# Nanobody side chains at a helical site on a RovC-like domain

An aspartate sits amid basic and hydrophobic side chains on one helix of the target, a T6SS transcription factor RovC-like DNA binding domain-containing protein from Alphaproteobacteria. The binder is a nanobody modelled against this helix and its surroundings. None of these binders has been made or assayed, and all structures and binding effects are predictions.

Target: MTAQQRRRLKNMLRAVDGRMNHADYREIAEVIFGVERVAAEPWKTSALRDAVLDLVKDGFAMINGGYRKLLRHRRRN

Starting nanobody: QVQLAETGGGLVQPGGARTLSCAASESVSSMMLVGWYRQAPGKPRELVAEIYSNGHIYYGDSLKGRFTISRDNAANTVNLQMNNLAPEDTALYYCNANVKRGGRIYEYWGQGTQVTVSS

This is the structural model for those sequences.
Amino acid sequence: MTAQQRRRLKNMLRAVDGRMNHADYREIAEVIFGVERVAAEPWKTSALRDAVLDLVKDGFAMINGGYRKLLRHRRRN
Amino acid sequence: QVQLAETGGGLVQPGGARTLSCAASESVSSMMLVGWYRQAPGKPRELVAEIYSNGHIYYGDSLKGRFTISRDNAANTVNLQMNNLAPEDTALYYCNANVKRGGRIYEYWGQGTQVTVSS
């Protein structure tokens, strides 16, 4: 698993954790990317919003049984 | 206001083991995520491990399977078991927690506990 793939795995886990604790997507973005970066542009049109939506989607897919598929296409670690 | 206190640091010989404990002033079972970070002199702070509210765990890149994070709800701690310690593990180890309160997520840090690996 590349460094970039490991960062994405971490961010997916953080995104799922946030949603399970009822955090909205902006709050999740602030945990993952930092408050200043999120505040740098309007939220509704931010690329960070799209990134969090994808992280949440992929994170829940991983937990709900997609995890084995992701491991087959990626090196562990 | 959450307060985090690290214990378990000290001097240890190479190859040795240590368990660090992070005690929290509130229930650790109600926190979103709790993690251990470390910072060696002159180096950036790096993530060692974090444990999520659903029990999943992420370990940082440099640990080579030697470290284990766990949540102990009875003791109200998050623990880091470190095995086969080497001089490169010498660092100030910090506990970090993210807690959702109302419409906000708050980040808390402990003061840190020093682990020194030397003969």

Numbering is sequential along each chain and follows no antibody scheme. Each variant makes one swap in the working design, the best nanobody so far.

## 1. p.Tyr52Phe

Tyr52 in the binder's CDR2 rests against target Leu13, Arg14 and Asp17. Removing its hydroxyl causes a large predicted loss, and the swap is dropped. No reliable pose emerges. The hydroxyl may suit these charged neighbors, although it has no identified hydrogen bond.

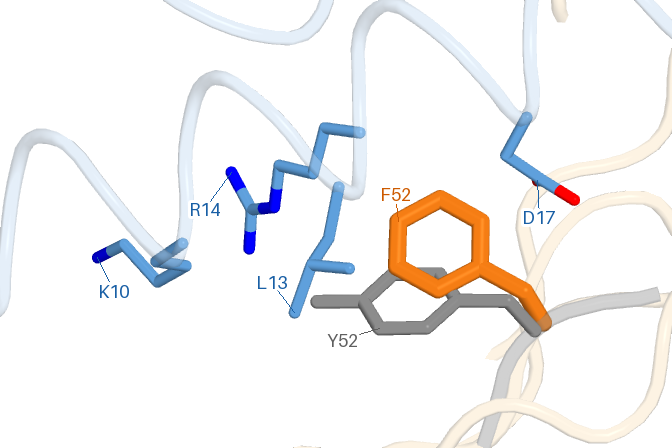
The p.Tyr52Phe variant overlaid on the earlier pose near Leu13, Arg14 and Asp17, with the old side chain gray, the new one orange and target residues blue. Dashes in these pictures mark polar contacts in a single prediction; a bond that most other predictions lack is treated as absent in the text.

## 2. p.Arg104Asn

In CDR3, Arg104 forms a backbone hydrogen bond with target Glu27. The asparagine variant is a much poorer predicted binder and is set aside. Its placement is uncertain. Asparagine could keep a backbone bond, so the cause may be loop shape or lost positive charge near Glu27.

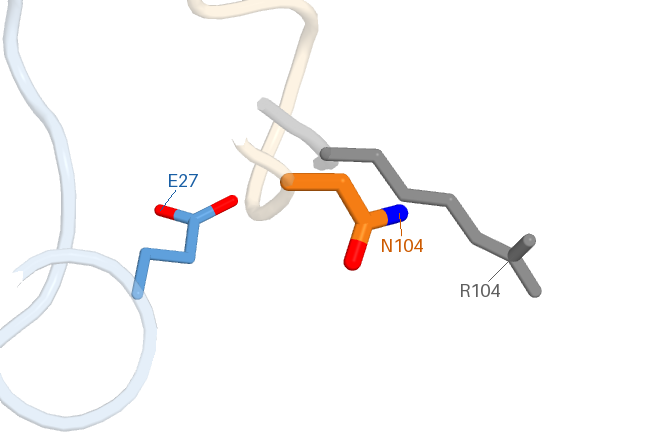
The p.Arg104Asn variant overlaid on the earlier pose beside target Glu27.

## 3. p.Tyr52Lys

Lysine replaces the Tyr52 ring that covers target Leu13, Arg14 and Asp17. Computed binding goes down sharply, so tyrosine stays. The model finds no convincing arrangement. Lysine might pair with Asp17, but it lacks a flat packing surface and brings positive charge toward Arg14.

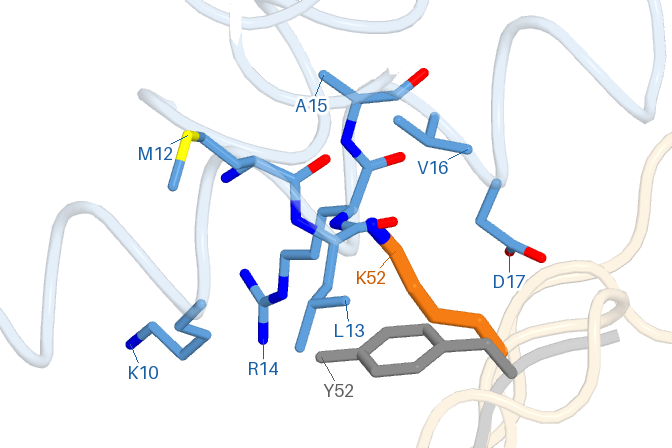
The p.Tyr52Lys variant on the earlier pose, with target residues including Lys10, Leu13, Arg14 and Asp17.

## 4. p.Ile105Val

Ile105 in CDR3 lies against target Glu27 and Val31. Shortening it to valine is disfavored by the calculation, and isoleucine is retained. The complex becomes uncertain, perhaps because valine reaches this patch less well.

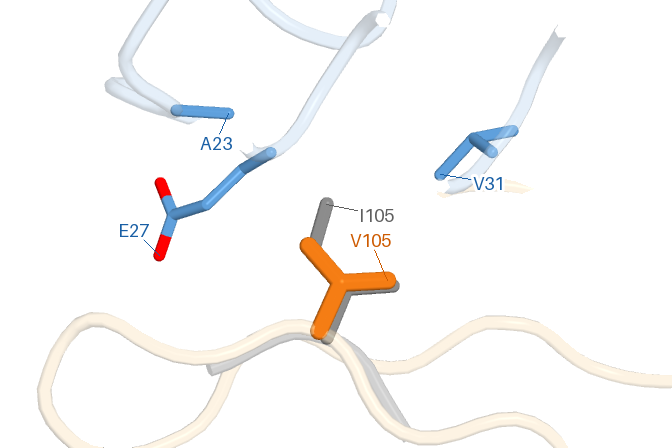
The p.Ile105Val swap with target Ala23, Glu27 and Val31.

## 5. p.Ser53Arg

Ser53 in CDR2 hydrogen bonds to target Asp17 and Asn21, with a further backbone bond to Asp17. Arginine here is predicted to be severely damaging and is not kept. No dependable pose results. Although its charge complements Asp17, arginine is probably too long for these close bonds.

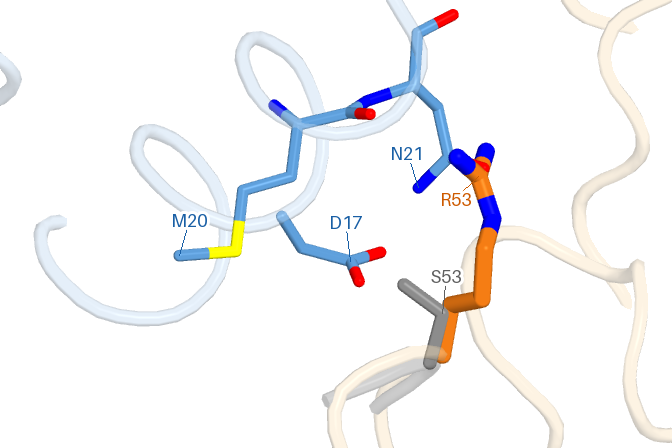
The p.Ser53Arg variant on the earlier pose beside target Asp17, Met20 and Asn21.

## 6. p.Tyr58Phe

Tyr58 in CDR2 leans on target Lys10. With phenylalanine, the nanobody is a better predicted binder and becomes the working design.

The ring now contacts target Arg6, Leu9, Lys10 and Leu13, while binder Asp61 loses its packing against Arg6. Without a hydroxyl, the ring plausibly settles more easily among the leucines and the hydrocarbon stems of the basic residues.

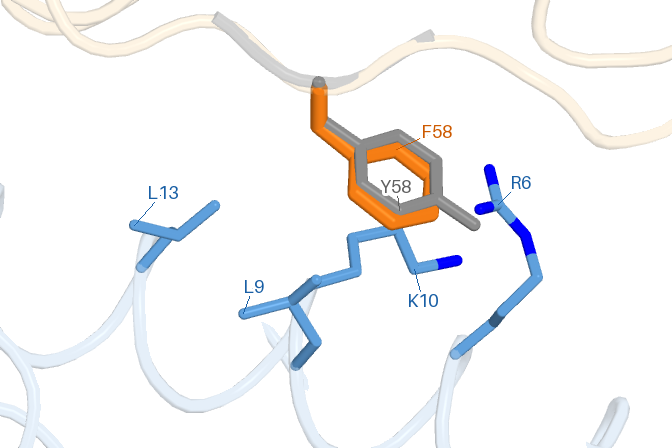
The p.Tyr58Phe swap among target Arg6, Leu9, Lys10 and Leu13.

## 7. p.Ile57Leu

Ile57 in CDR2 only grazes target Leu13. Exchanging it for leucine gives a predicted loss, leaving the working design unchanged. Leucine is equally peripheral, and binder Asp61 regains its packing on Arg6, so the contacts do not explain the result.

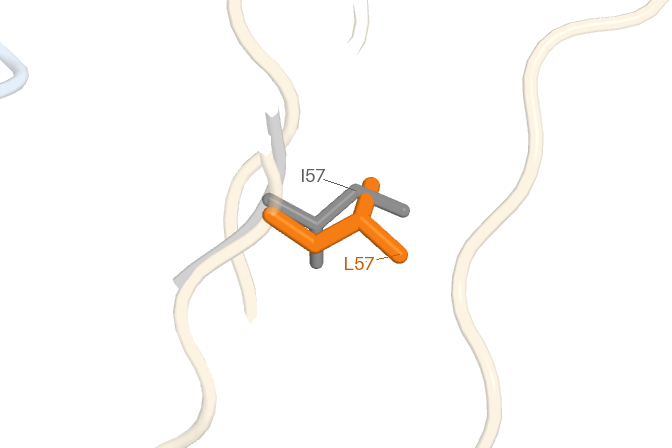
The p.Ile57Leu swap, with no target residue near enough to draw.

## 8. p.Asn54Gln

Asn54 in CDR2 sits against target Met20. Computed binding goes down with the longer glutamine, which is discarded. The Met20 contact persists, but binder Met32 loses contact with target Gly18, suggesting that the extra length shifts the neighboring fit.

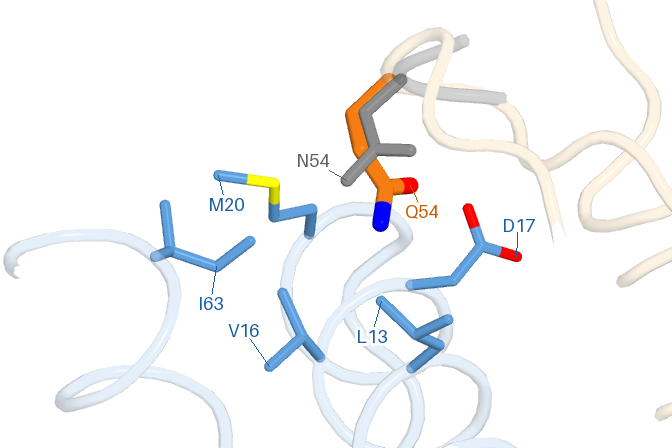
The p.Asn54Gln swap near target Val16, Asp17 and Met20.

## 9. p.Ile105Asp

Aspartate replaces Ile105, the binder's hydrophobic contact with target Glu27 and Val31. The swap is predicted to be damaging and is not adopted.

The nanobody takes a different pose, in which Asp105 touches target Leu53 and makes a backbone hydrogen bond with Asp50, but lies near the like charges of Asp50 and Asp54. As with valine, lost packing may matter, and Glu27 would probably repel aspartate at the original site.

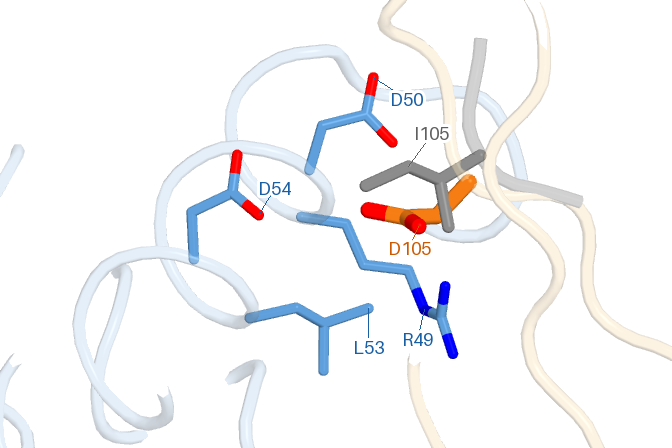
The p.Ile105Asp swap near target Asp50, Leu53 and Asp54, with the earlier binder overlaid on the new pose.

## 10. p.Phe58Thr

The binder's Phe58 spans target Arg6, Leu9, Lys10 and Leu13. Threonine is strongly disfavored by the calculation, so the ring remains. The variant cannot be placed with confidence, likely because a short, polar side chain leaves this broad patch uncovered.

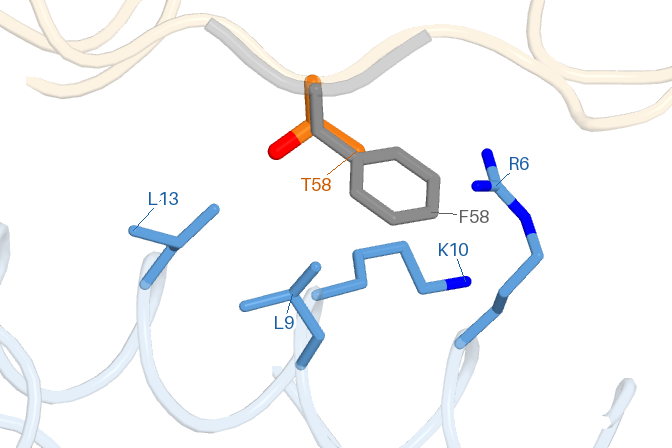
The p.Phe58Thr variant on the earlier pose with target Arg6, Leu9, Lys10 and Leu13.

## 11. p.His56Met

In the working design, His56 of CDR2 contacts target Leu13. Methionine brings a predicted gain and is carried forward. It touches both Leu13 and Ile63, restoring an Ile63 contact present in the starting design. A flexible, nonpolar chain probably suits these aliphatic residues better than a polar imidazole.

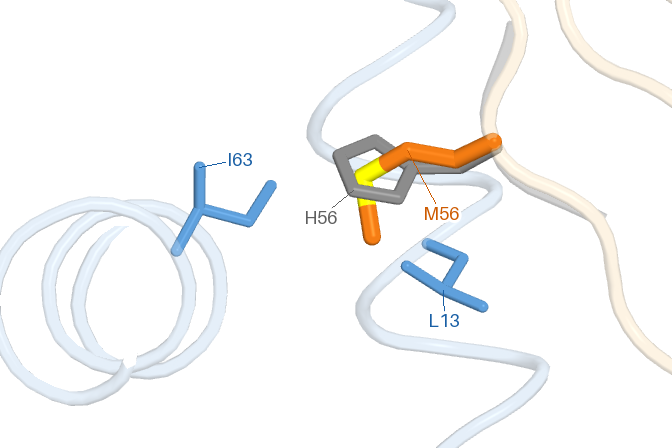
The p.His56Met swap beside target Leu13 and Ile63.

## 12. p.Tyr59Arg

Tyr59 in CDR2 makes a backbone hydrogen bond with target Arg6. Arginine is predicted to be tolerated, with essentially no change, and the working design keeps tyrosine. The bond survives, and binder Leu33 gains contact with target Arg14. A main-chain interaction may explain why such different side chains perform alike.

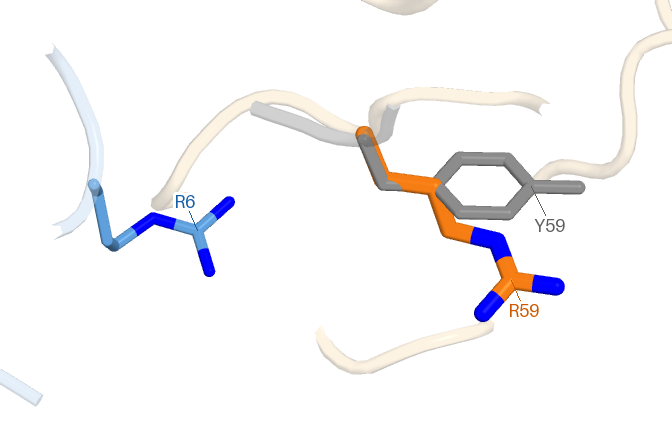
The p.Tyr59Arg swap beside target Arg6.

## 13. p.Met32Ala

Met32 in CDR1 lies over target Gly18 and Asn21. Trimming it to alanine yields a far poorer predicted binder, which is abandoned. No trustworthy pose is found. Glycine has no side chain, so the binder probably must supply the bulk that fills this space.

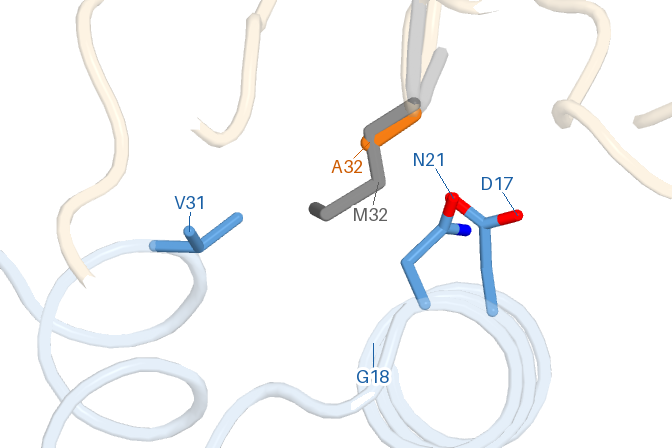
The p.Met32Ala variant on the earlier pose near target Asp17, Gly18 and Asn21.

## 14. p.Tyr52Met

Methionine takes the place of Tyr52 against target Leu13, Arg14 and Asp17. The predicted loss is large, and tyrosine is preserved. Again the binding mode is unresolved. Together with phenylalanine and lysine, this suggests that the position needs both a ring and a polar tip.

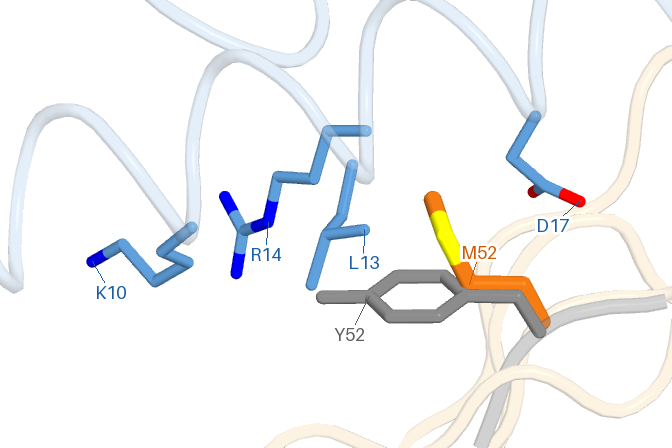
The p.Tyr52Met variant on the earlier pose with target Lys10, Leu13, Arg14 and Asp17.

## 15. p.Met32Phe

Phenylalanine replaces the binder's Met32 over target Gly18 and Asn21. This swap is predicted to be advantageous and joins the working design.

Phe32 keeps both contacts and adds Asp17. Neighboring Leu33 now packs against target Arg14 and Asp17 and forms a backbone hydrogen bond with Asp17. In exchange, binder Tyr37 loses its hydrogen bond to Arg14, Lys100 its contact with Ala23, and Arg104 its backbone bond to Glu27. In contrast to alanine, the ring seems to fill the space over the glycine and seat CDR1 well enough to outweigh these losses.

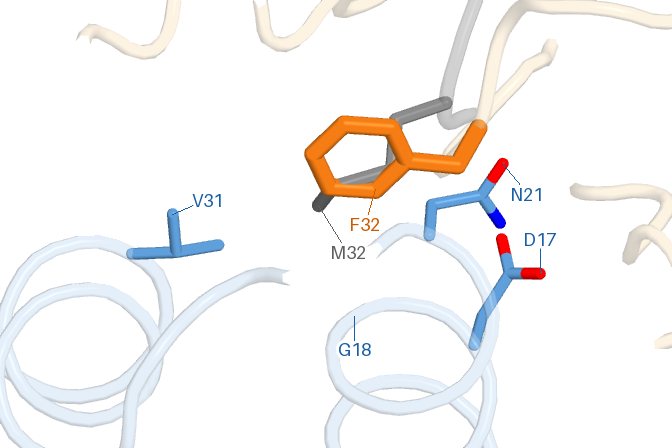
The p.Met32Phe swap with target Asp17, Gly18, Asn21 and Val31.

## 16. p.Phe58Asp

Aspartate is substituted for Phe58, which covers target Arg6, Leu9, Lys10 and Leu13. Computed binding goes down steeply, and phenylalanine stays. No credible pose remains. As with threonine, lost nonpolar surface is the likely cause, and the nearby positive charges apparently cannot compensate.

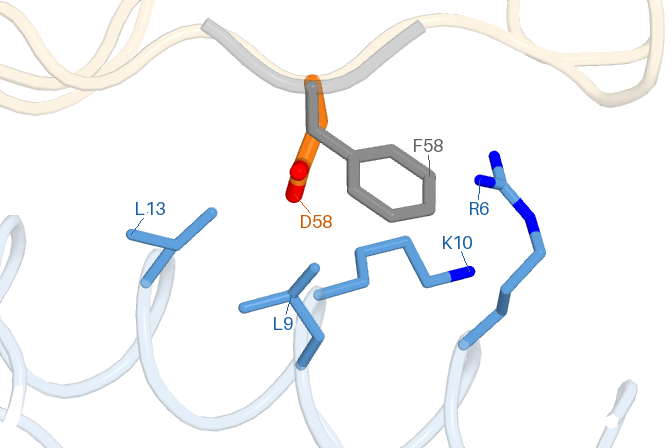
The p.Phe58Asp variant on the earlier pose among target Arg6, Leu9, Lys10 and Leu13.

## 17. p.Ser53Asn

Asparagine replaces Ser53, the binder's hydrogen-bonding partner for target Asp17 and Asn21. The calculation heavily disfavors it, so serine is kept. The nanobody moves to another pose, where Asn53 merely brushes target Lys57. Like arginine, asparagine can donate hydrogen bonds but appears too large for serine's place.

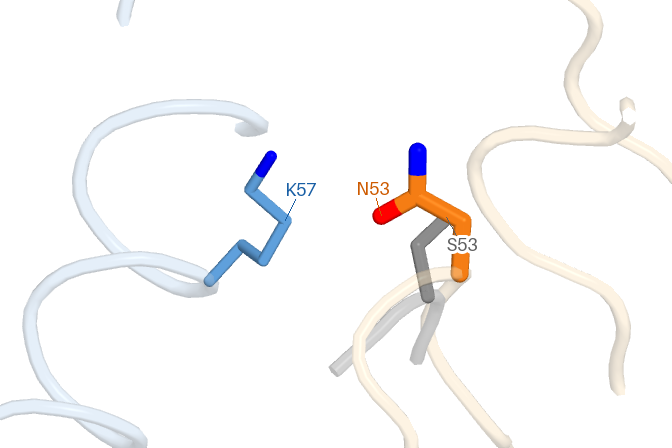
The p.Ser53Asn swap near target Lys57, with the earlier binder overlaid on the new pose.

## The final design

The best design combines p.Tyr58Phe, p.His56Met and p.Met32Phe. It is a far better predicted binder than the starting nanobody, and its interface is modelled with confidence.

Final nanobody: QVQLAETGGGLVQPGGARTLSCAASESVSSMFLVGWYRQAPGKPRELVAEIYSNGMIFYGDSLKGRFTISRDNAANTVNLQMNNLAPEDTALYYCNANVKRGGRIYEYWGQGTQVTVSS

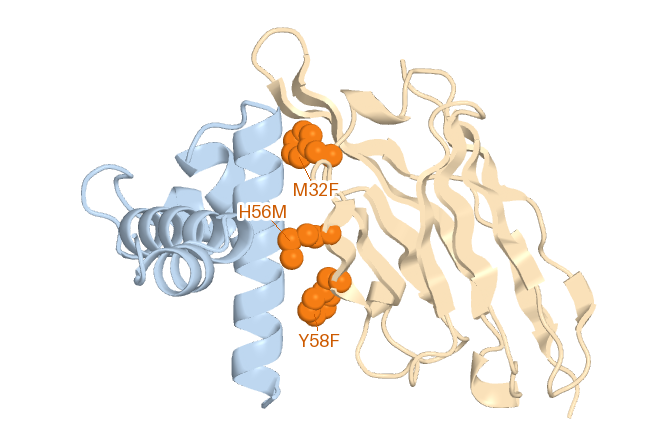
The whole final complex, with the target pale blue, the binder pale orange and the changed side chains as orange spheres.

## What the predictions favor

The target helix from Arg6 to Asn21 carries most of the interface. At its center, the predictions favor binder Tyr52, hydroxyl included, across Leu13, Arg14 and Asp17, and a small Ser53 bonding to Asp17 and Asn21. Around this pair they favor nonpolar bulk: Phe58 over Leu9 and Leu13, Met56 against Leu13 and Ile63, and Phe32 over Gly18.

Salt bridges join binder Glu50, Asp61 and Lys100 to target Arg14, Arg6 and Glu27, respectively, although no variant tests them. The binder's Asn54, Ile57, Arg104 and Ile105 each outperform the alternatives tried, while position 59 accepts tyrosine or arginine.

The calculations argue against replacing Tyr52, enlarging residue 53 or 54, shrinking residue 32 or 105, and placing short polar residues at 58. A complementary charge is not enough where it sacrifices fit, as arginine at 53 and aspartate at 58 suggest.